Side-chain changes in a minibinder against bacterial 3-oxoacyl-[acyl-carrier protein] reductase

A phenylalanine stands out from a helix of bacterial 3-oxoacyl-[acyl-carrier protein] reductase, with valines and a methionine around it and lysines nearby. This surface was part of the target site for an 83-residue minibinder. All structures and outcomes described here were computed predictions, and none was measured in a laboratory.

Target sequence: MELSNKIAVITGAGSGIGRASSLKLASEGATVVLVDFNKETGEETLKQVKQQGGEGIFIQADVSKTEDVQNYVNKTVETYGRIDIFFNNAGVIQKFAPFTSVEESEFDRIIAINVKGVFLGMKYVLKVMEGQGSGSIINTASAIQQSAERTLDKPNLPMF

Starting binder sequence: DEIRELFEALYEAIEKNDIEGIKKIIKQALKIAEESKPGSPERKKAYMVLAMVVANFYGSPELLEITKELMEKVERVLFPDFV

Predicted structure:
Amino acid sequence: MELSNKIAVITGAGSGIGRASSLKLASEGATVVLVDFNKETGEETLKQVKQQGGEGIFIQADVSKTEDVQNYVNKTVETYGRIDIFFNNAGVIQKFAPFTSVEESEFDRIIAINVKGVFLGMKYVLKVMEGQGSGSIINTASAIQQSAERTLDKPNLPMF
Amino acid sequence: DEIRELFEALYEAIEKNDIEGIKKIIKQALKIAEESKPGSPERKKAYMVLAMVVANFYGSPELLEITKELMEKVERVLFPDFV
Repeated sequence: MELSNKIAVITGAGSGIGRASSLKLASEGATVVLVDFNKETGEETLKQVKQQGGEGIFIQADVSKTEDVQNYVNKTVETYGRIDIFFNNAGVIQKFAPFTSVEESEFDRIIAINVKGVFLGMKYVLKVMEGQGSGSIINTASAIQQSAERTLDKPNLPMF
Repeated sequence: DEIRELFEALYEAIEKNDIEGIKKIIKQALKIAEESKPGSPERKKAYMVLAMVVANFYGSPELLEITKELMEKVERVLFPDFV
């Protein structure tokens, strides 16, 4: 399998693109760490991963809270020893288009909260990858079709 | 609003994985940041556009060097307490 022995952390893994990406990564041999605010939907994704013969765990987290981000990163490292792939899906602003339809103060607040969630995940995951000297962060658009191949085919990713 | 237009363009570029569109958005956001007063809401909003570029394209081979640089700049401007 293309991703055998790879540890993948996916935020927003309980539904939508996050769930689909989790299932795809697991089907390619990755061990998946599923992170989602909603316990029920996150555990459903884990169930589907295991039904197809994959491996993983679920961690409930609010990605906008520093303590929760530290927890899912630390738990991953304690359990699997590394993070090879990070899909930072929960902090992506895909669900707020068109932005021109909201009031300016509400727009500012939504953007600030989402940017915080994105950067907390990036900060703590990148520290782990820097210690490893390797790792890949996958954007939402490429996670299903090209993330594994692009990551593996491009060894000169950001020096961690 | 120039920043809102950038976020809309960013959303479309993310959906389409439009790397050339992302390069244009980076250039425009950096120009707005350079032309705005340090600490101003306009500069912070420009860096929020760049933050979302990093979140969605960090590690992309076509954007490797610039997303690495942007990560550090965004953290300093938006989240100085993250140190």

In the starting model, binder helices 3 and 4 surrounded that phenylalanine, F119, while helix 1 lay against target F99, F107 and I111. Each change was made to the working design, the best so far, and judged against it.

A55I, in helix 3, left the ranking about the same. Alanine had touched target V118, and the larger isoleucine also reached F119 and formed a backbone hydrogen bond with N139. The binder shifted, however, and its F79 left target V115, so gains and losses may have cancelled.

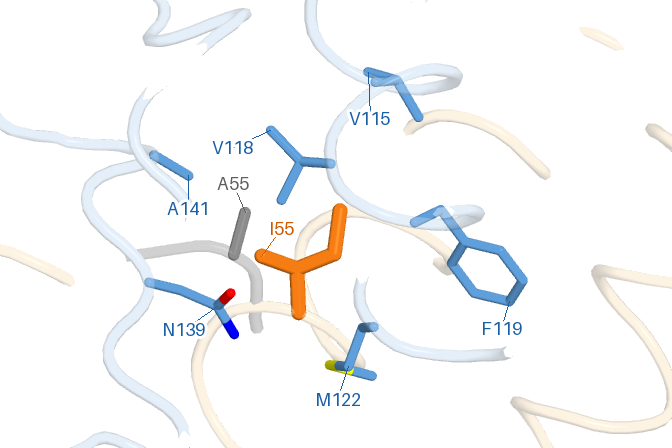
A55I near target V118, F119 and N139, with the old side chain gray, the new one orange and target residues blue. The close-ups each come from a single predicted structure, whose polar contacts are dashed; the description keeps to bonds found in a majority of the models.

S36T, in a loop, made no appreciable difference. Neither serine nor threonine kept a lasting contact with the target, and new polar contacts from binder R4 and E8 brought no evident benefit.

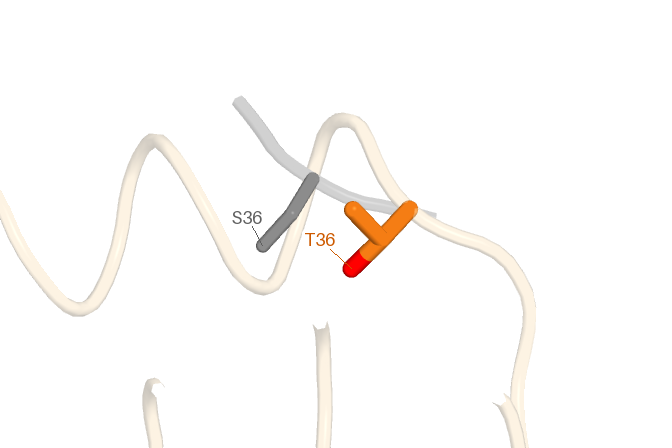
S36T, with no target residue close enough to be drawn.

With E75K, in helix 4, the design ranked much as before. Reversing the charge removed a salt bridge to target K123, and the lysine lay against target F160 instead, which may have compensated.

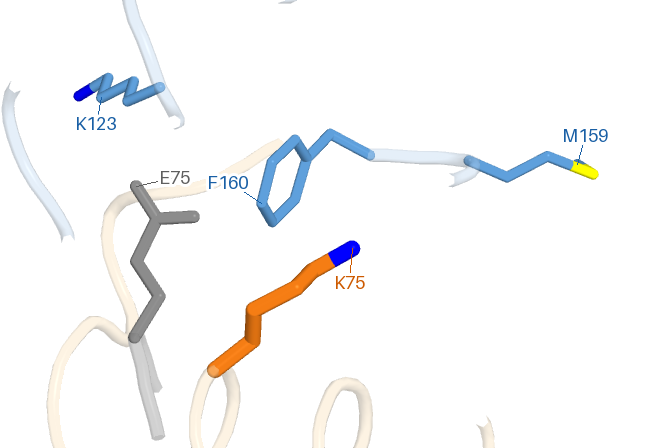
E75K beside target K123, M159 and F160.

L64F, also in helix 4, was neutral. Leucine had only grazed target N156, L157 and P158. Phenylalanine rested against L157, but the closer hydrophobic contact with this loop apparently added little.

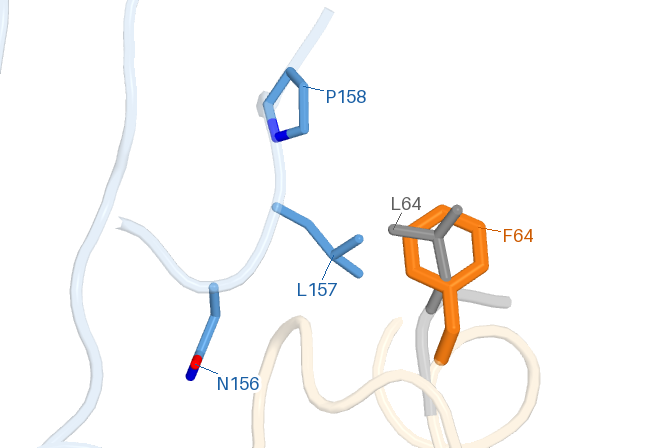
L64F beside target N156, L157 and P158.

The helix 3 change V54T did not noticeably move the ranking. Valine had contacted target F119, whereas threonine, similar in shape but more polar, merely brushed M122. Binder E75 gained contact with F119, perhaps covering some of the loss.

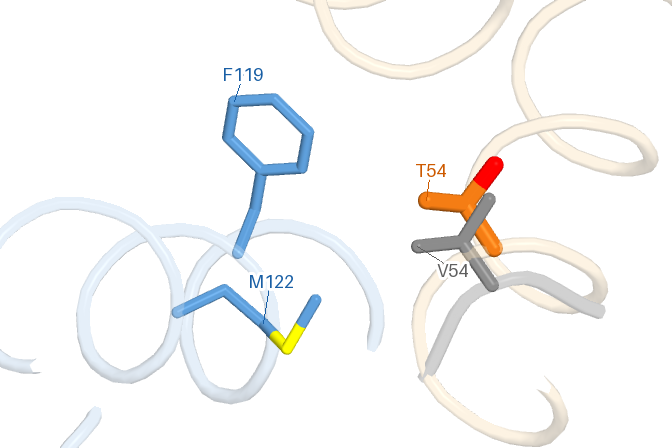
V54T near target F119 and M122.

N56L, in the same helix, ranked level with the working design. Asparagine had skirted target V92, N139 and T140. Leucine settled against V92 and T140, and its backbone hydrogen-bonded to that of A141. Binder Y11 and A51 lost contact with target Q94 and F119, respectively, possibly offsetting these gains.

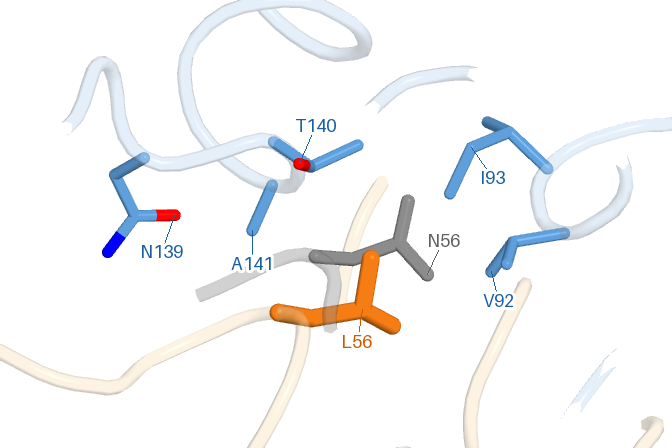
N56L among target V92, T140 and A141.

M71L, in helix 4, had little effect. Methionine had spanned target F119, M122 and L126, while the shorter, branched leucine kept only F119. Methionine's longer reach therefore seemed dispensable.

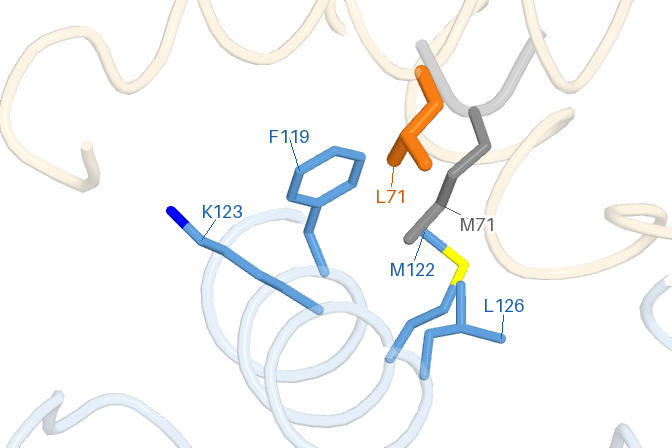
M71L facing target F119, M122 and L126.

After N56H, the modelled interface neither improved nor deteriorated. Like asparagine, the polar histidine made only glancing contacts, in this case with target I93, N139 and A141.

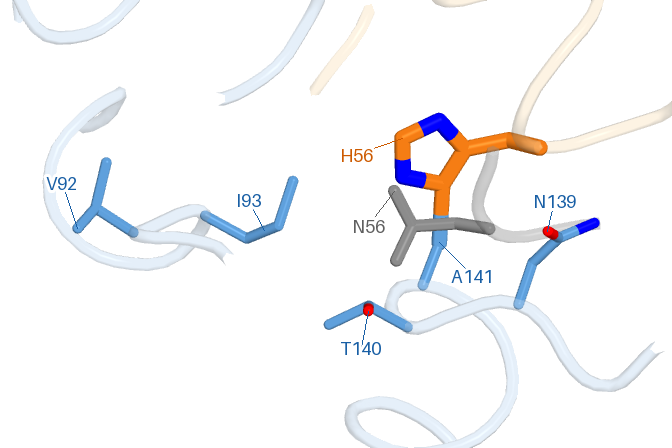
N56H near target I93, N139 and A141.

A51W, in helix 3, ranked worse. Alanine had fitted against target V115 and F119, where a bulky indole probably lacked room. The altered binder could not be placed reliably on the target, so there were no new contacts to confirm this explanation.

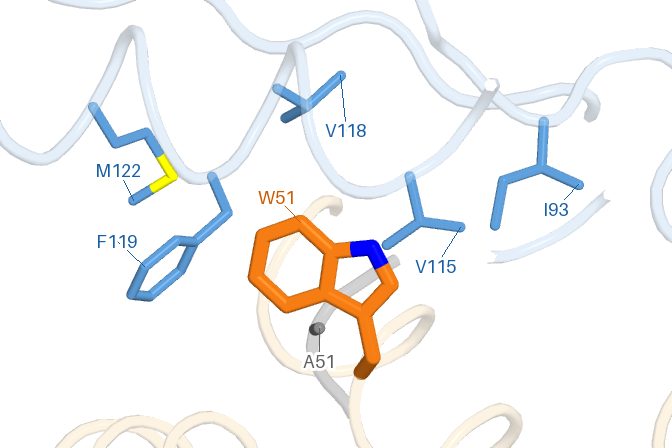
A51W near target V115, V118 and F119.

L78M, in helix 4, gave an essentially unchanged ranking. Leucine had made marginal contact with target V115 and methionine made none that persisted, suggesting that little was at stake there.

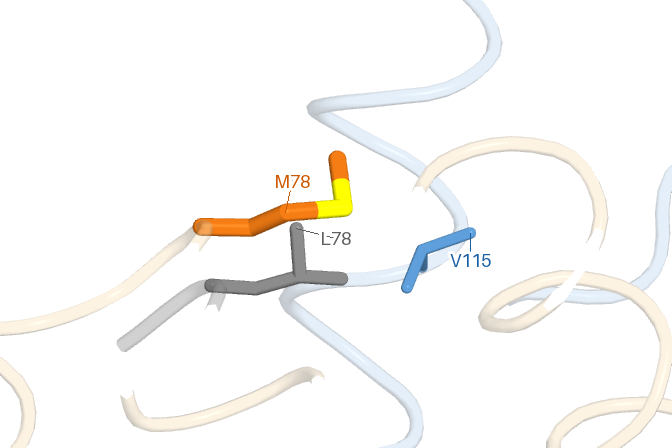
L78M beside target V115.

The design carrying M71T ranked about equal to the working design. The small, polar threonine gave up methionine's contacts with target M122 and L126 and scarcely reached F119. New contacts from binder Y11 to target F99 and from binder I14 to target A141 may have made up the difference.

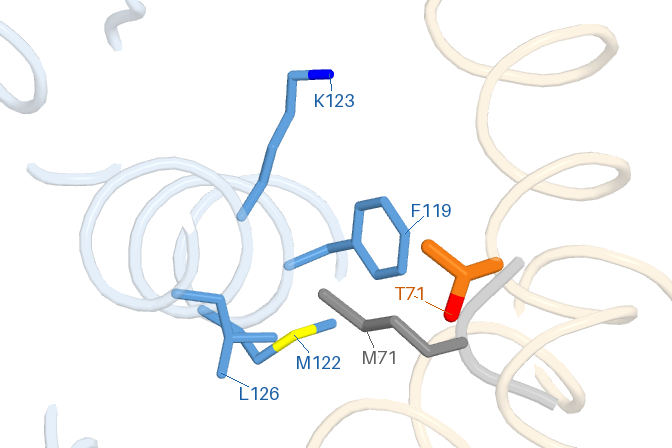
M71T facing target F119, M122 and L126.

With M71Y, the modelled interface improved, and this variant replaced the starting sequence as the working design. Tyrosine met the same target residues as methionine: F119, M122 and L126. Since leucine and threonine had been neutral, the gain plausibly came from a broad, rigid aromatic ring fitting this hydrophobic patch more closely.

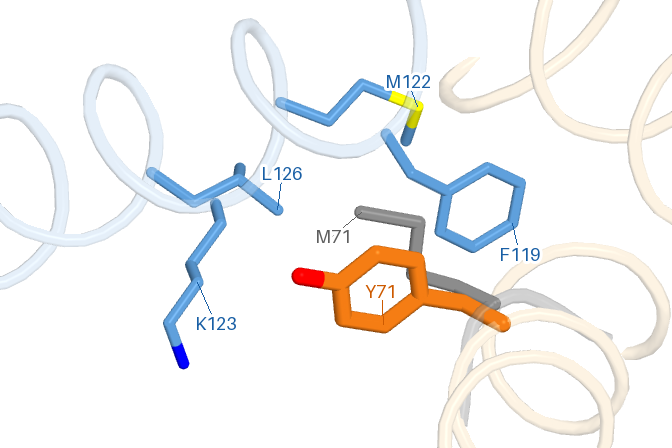
M71Y facing target F119, M122 and L126.

F82D, in the binder's C-terminal loop, ranked about the same as the new working design. Phenylalanine had lain against target L120 and K123, whereas aspartate made only a backbone hydrogen bond to K123. The ring appeared unnecessary at this position.

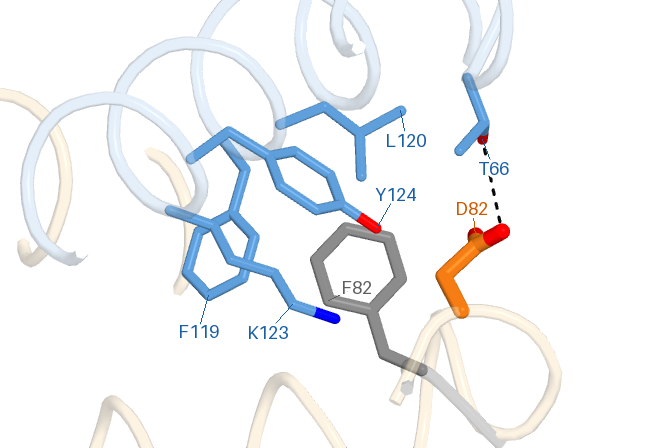
F82D near target L120, K123 and Y124.

F79D, in the same loop, produced no clear change in rank. Phenylalanine's contacts with target V115, K116 and F119 disappeared, and aspartate formed no stable replacement. The binder shifted, and its R4 gained a salt bridge to target E104 and its Y11 a hydrogen bond to target N114, which may have balanced the loss.

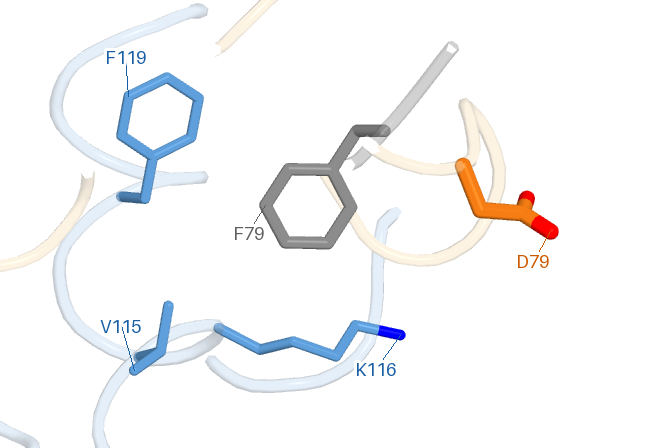
F79D near target V115, K116 and F119.

E75D ranked far better and was carried forward with M71Y. Aspartate, one methylene shorter than glutamate, preserved the salt bridge to target K123 and also sat closely against F119 and K123. In the nearby loop, binder F79 gained target L120, and binder F82 gained T66 and K116 while losing its side-chain contact with K123. The shorter acid may have allowed a snugger fit while keeping the charges paired. Charge alone was an unlikely explanation, since lysine here had been neutral in the starting sequence.

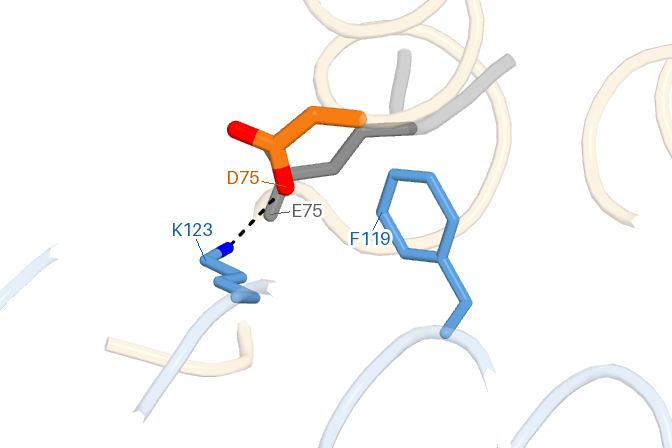
E75D beside target F119 and K123.

With L64S, the modelled interface deteriorated, and the change was dropped. Neither leucine nor serine held a consistent target contact in this background, so direct contacts did not explain the result. Binder F82 lost its interactions with target K116, L120 and K123, pointing to an indirect effect. As phenylalanine had been tolerated earlier, a large hydrophobic residue at position 64 may help to support helix 4.

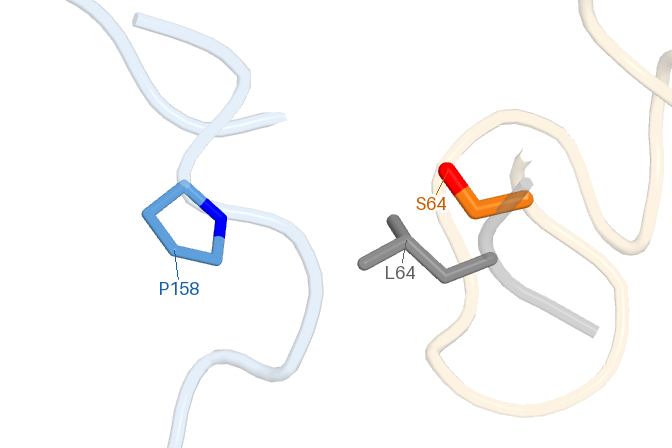
L64S near target P158.

A55I, now made alongside M71Y and E75D, was expected to give a stronger binder and was kept. Alanine had only skimmed target V118 and M122 in this background. Isoleucine nestled against V118 and F119 and made a backbone hydrogen bond to N139. The binder shifted, adding contacts from helix 1 to target F99 and T100, while binder M48 left target V115 and binder F82 left T66 and K116. Isoleucine had made the same contacts earlier without benefit, so its value probably depended on one or both of the helix 4 changes.

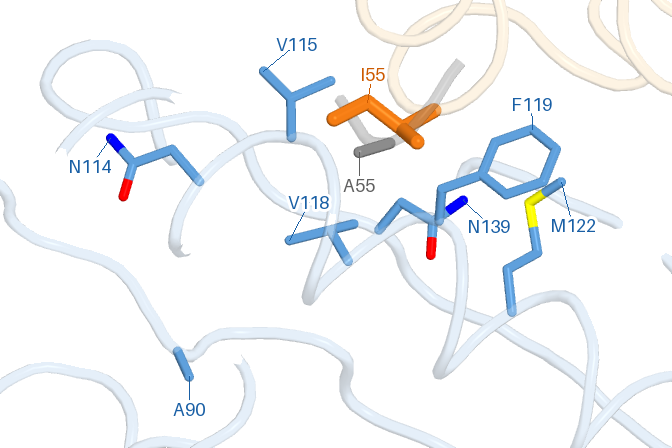
A55I among target V118, F119, M122 and N139.

The best design overall combined A55I, M71Y and E75D. It ranked far better than the start, and its interface was predicted with confidence.

Final binder sequence: DEIRELFEALYEAIEKNDIEGIKKIIKQALKIAEESKPGSPERKKAYMVLAMVVINFYGSPELLEITKELYEKVDRVLFPDFV

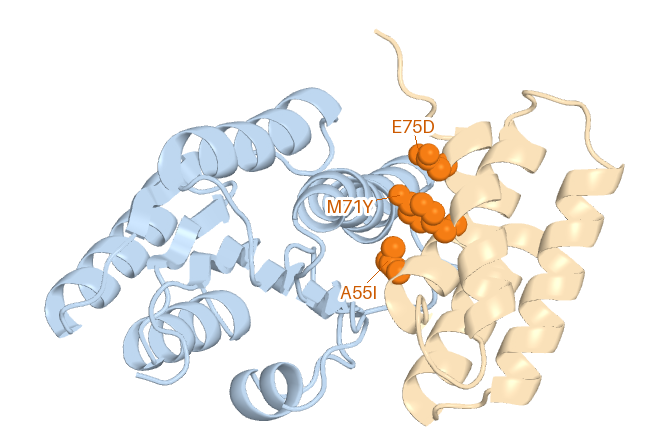
The whole final complex, with the target pale blue, the binder pale orange and the side chains that differ from the start as orange spheres.

Taken together, the predictions favored a close, largely hydrophobic fit around target V118, F119 and M122, bordered by an acid paired with K123. On the binder, this meant an aromatic tyrosine at 71, a short aspartate at 75 and, with those present, a branched isoleucine at 55. Binder V54, Y58, V74 and F79 completed the patch, although polar replacements at 54 and 79 were tolerated.

Other binder positions contributed to the final model but were never varied. Hydrophobic F7, M48 and M52 covered target F99, F107, I111 and V115, and binder Y11, I14 and E15 met target I144. Basic R4 and K45 paired with target E104, and acidic D81 with target K123 and K127. The predictions disfavored a bulky tryptophan in place of the small alanine at binder position 51 and a small, polar serine in place of leucine at 64, and they gave no reward for added hydrophobic contact at 56 or 64.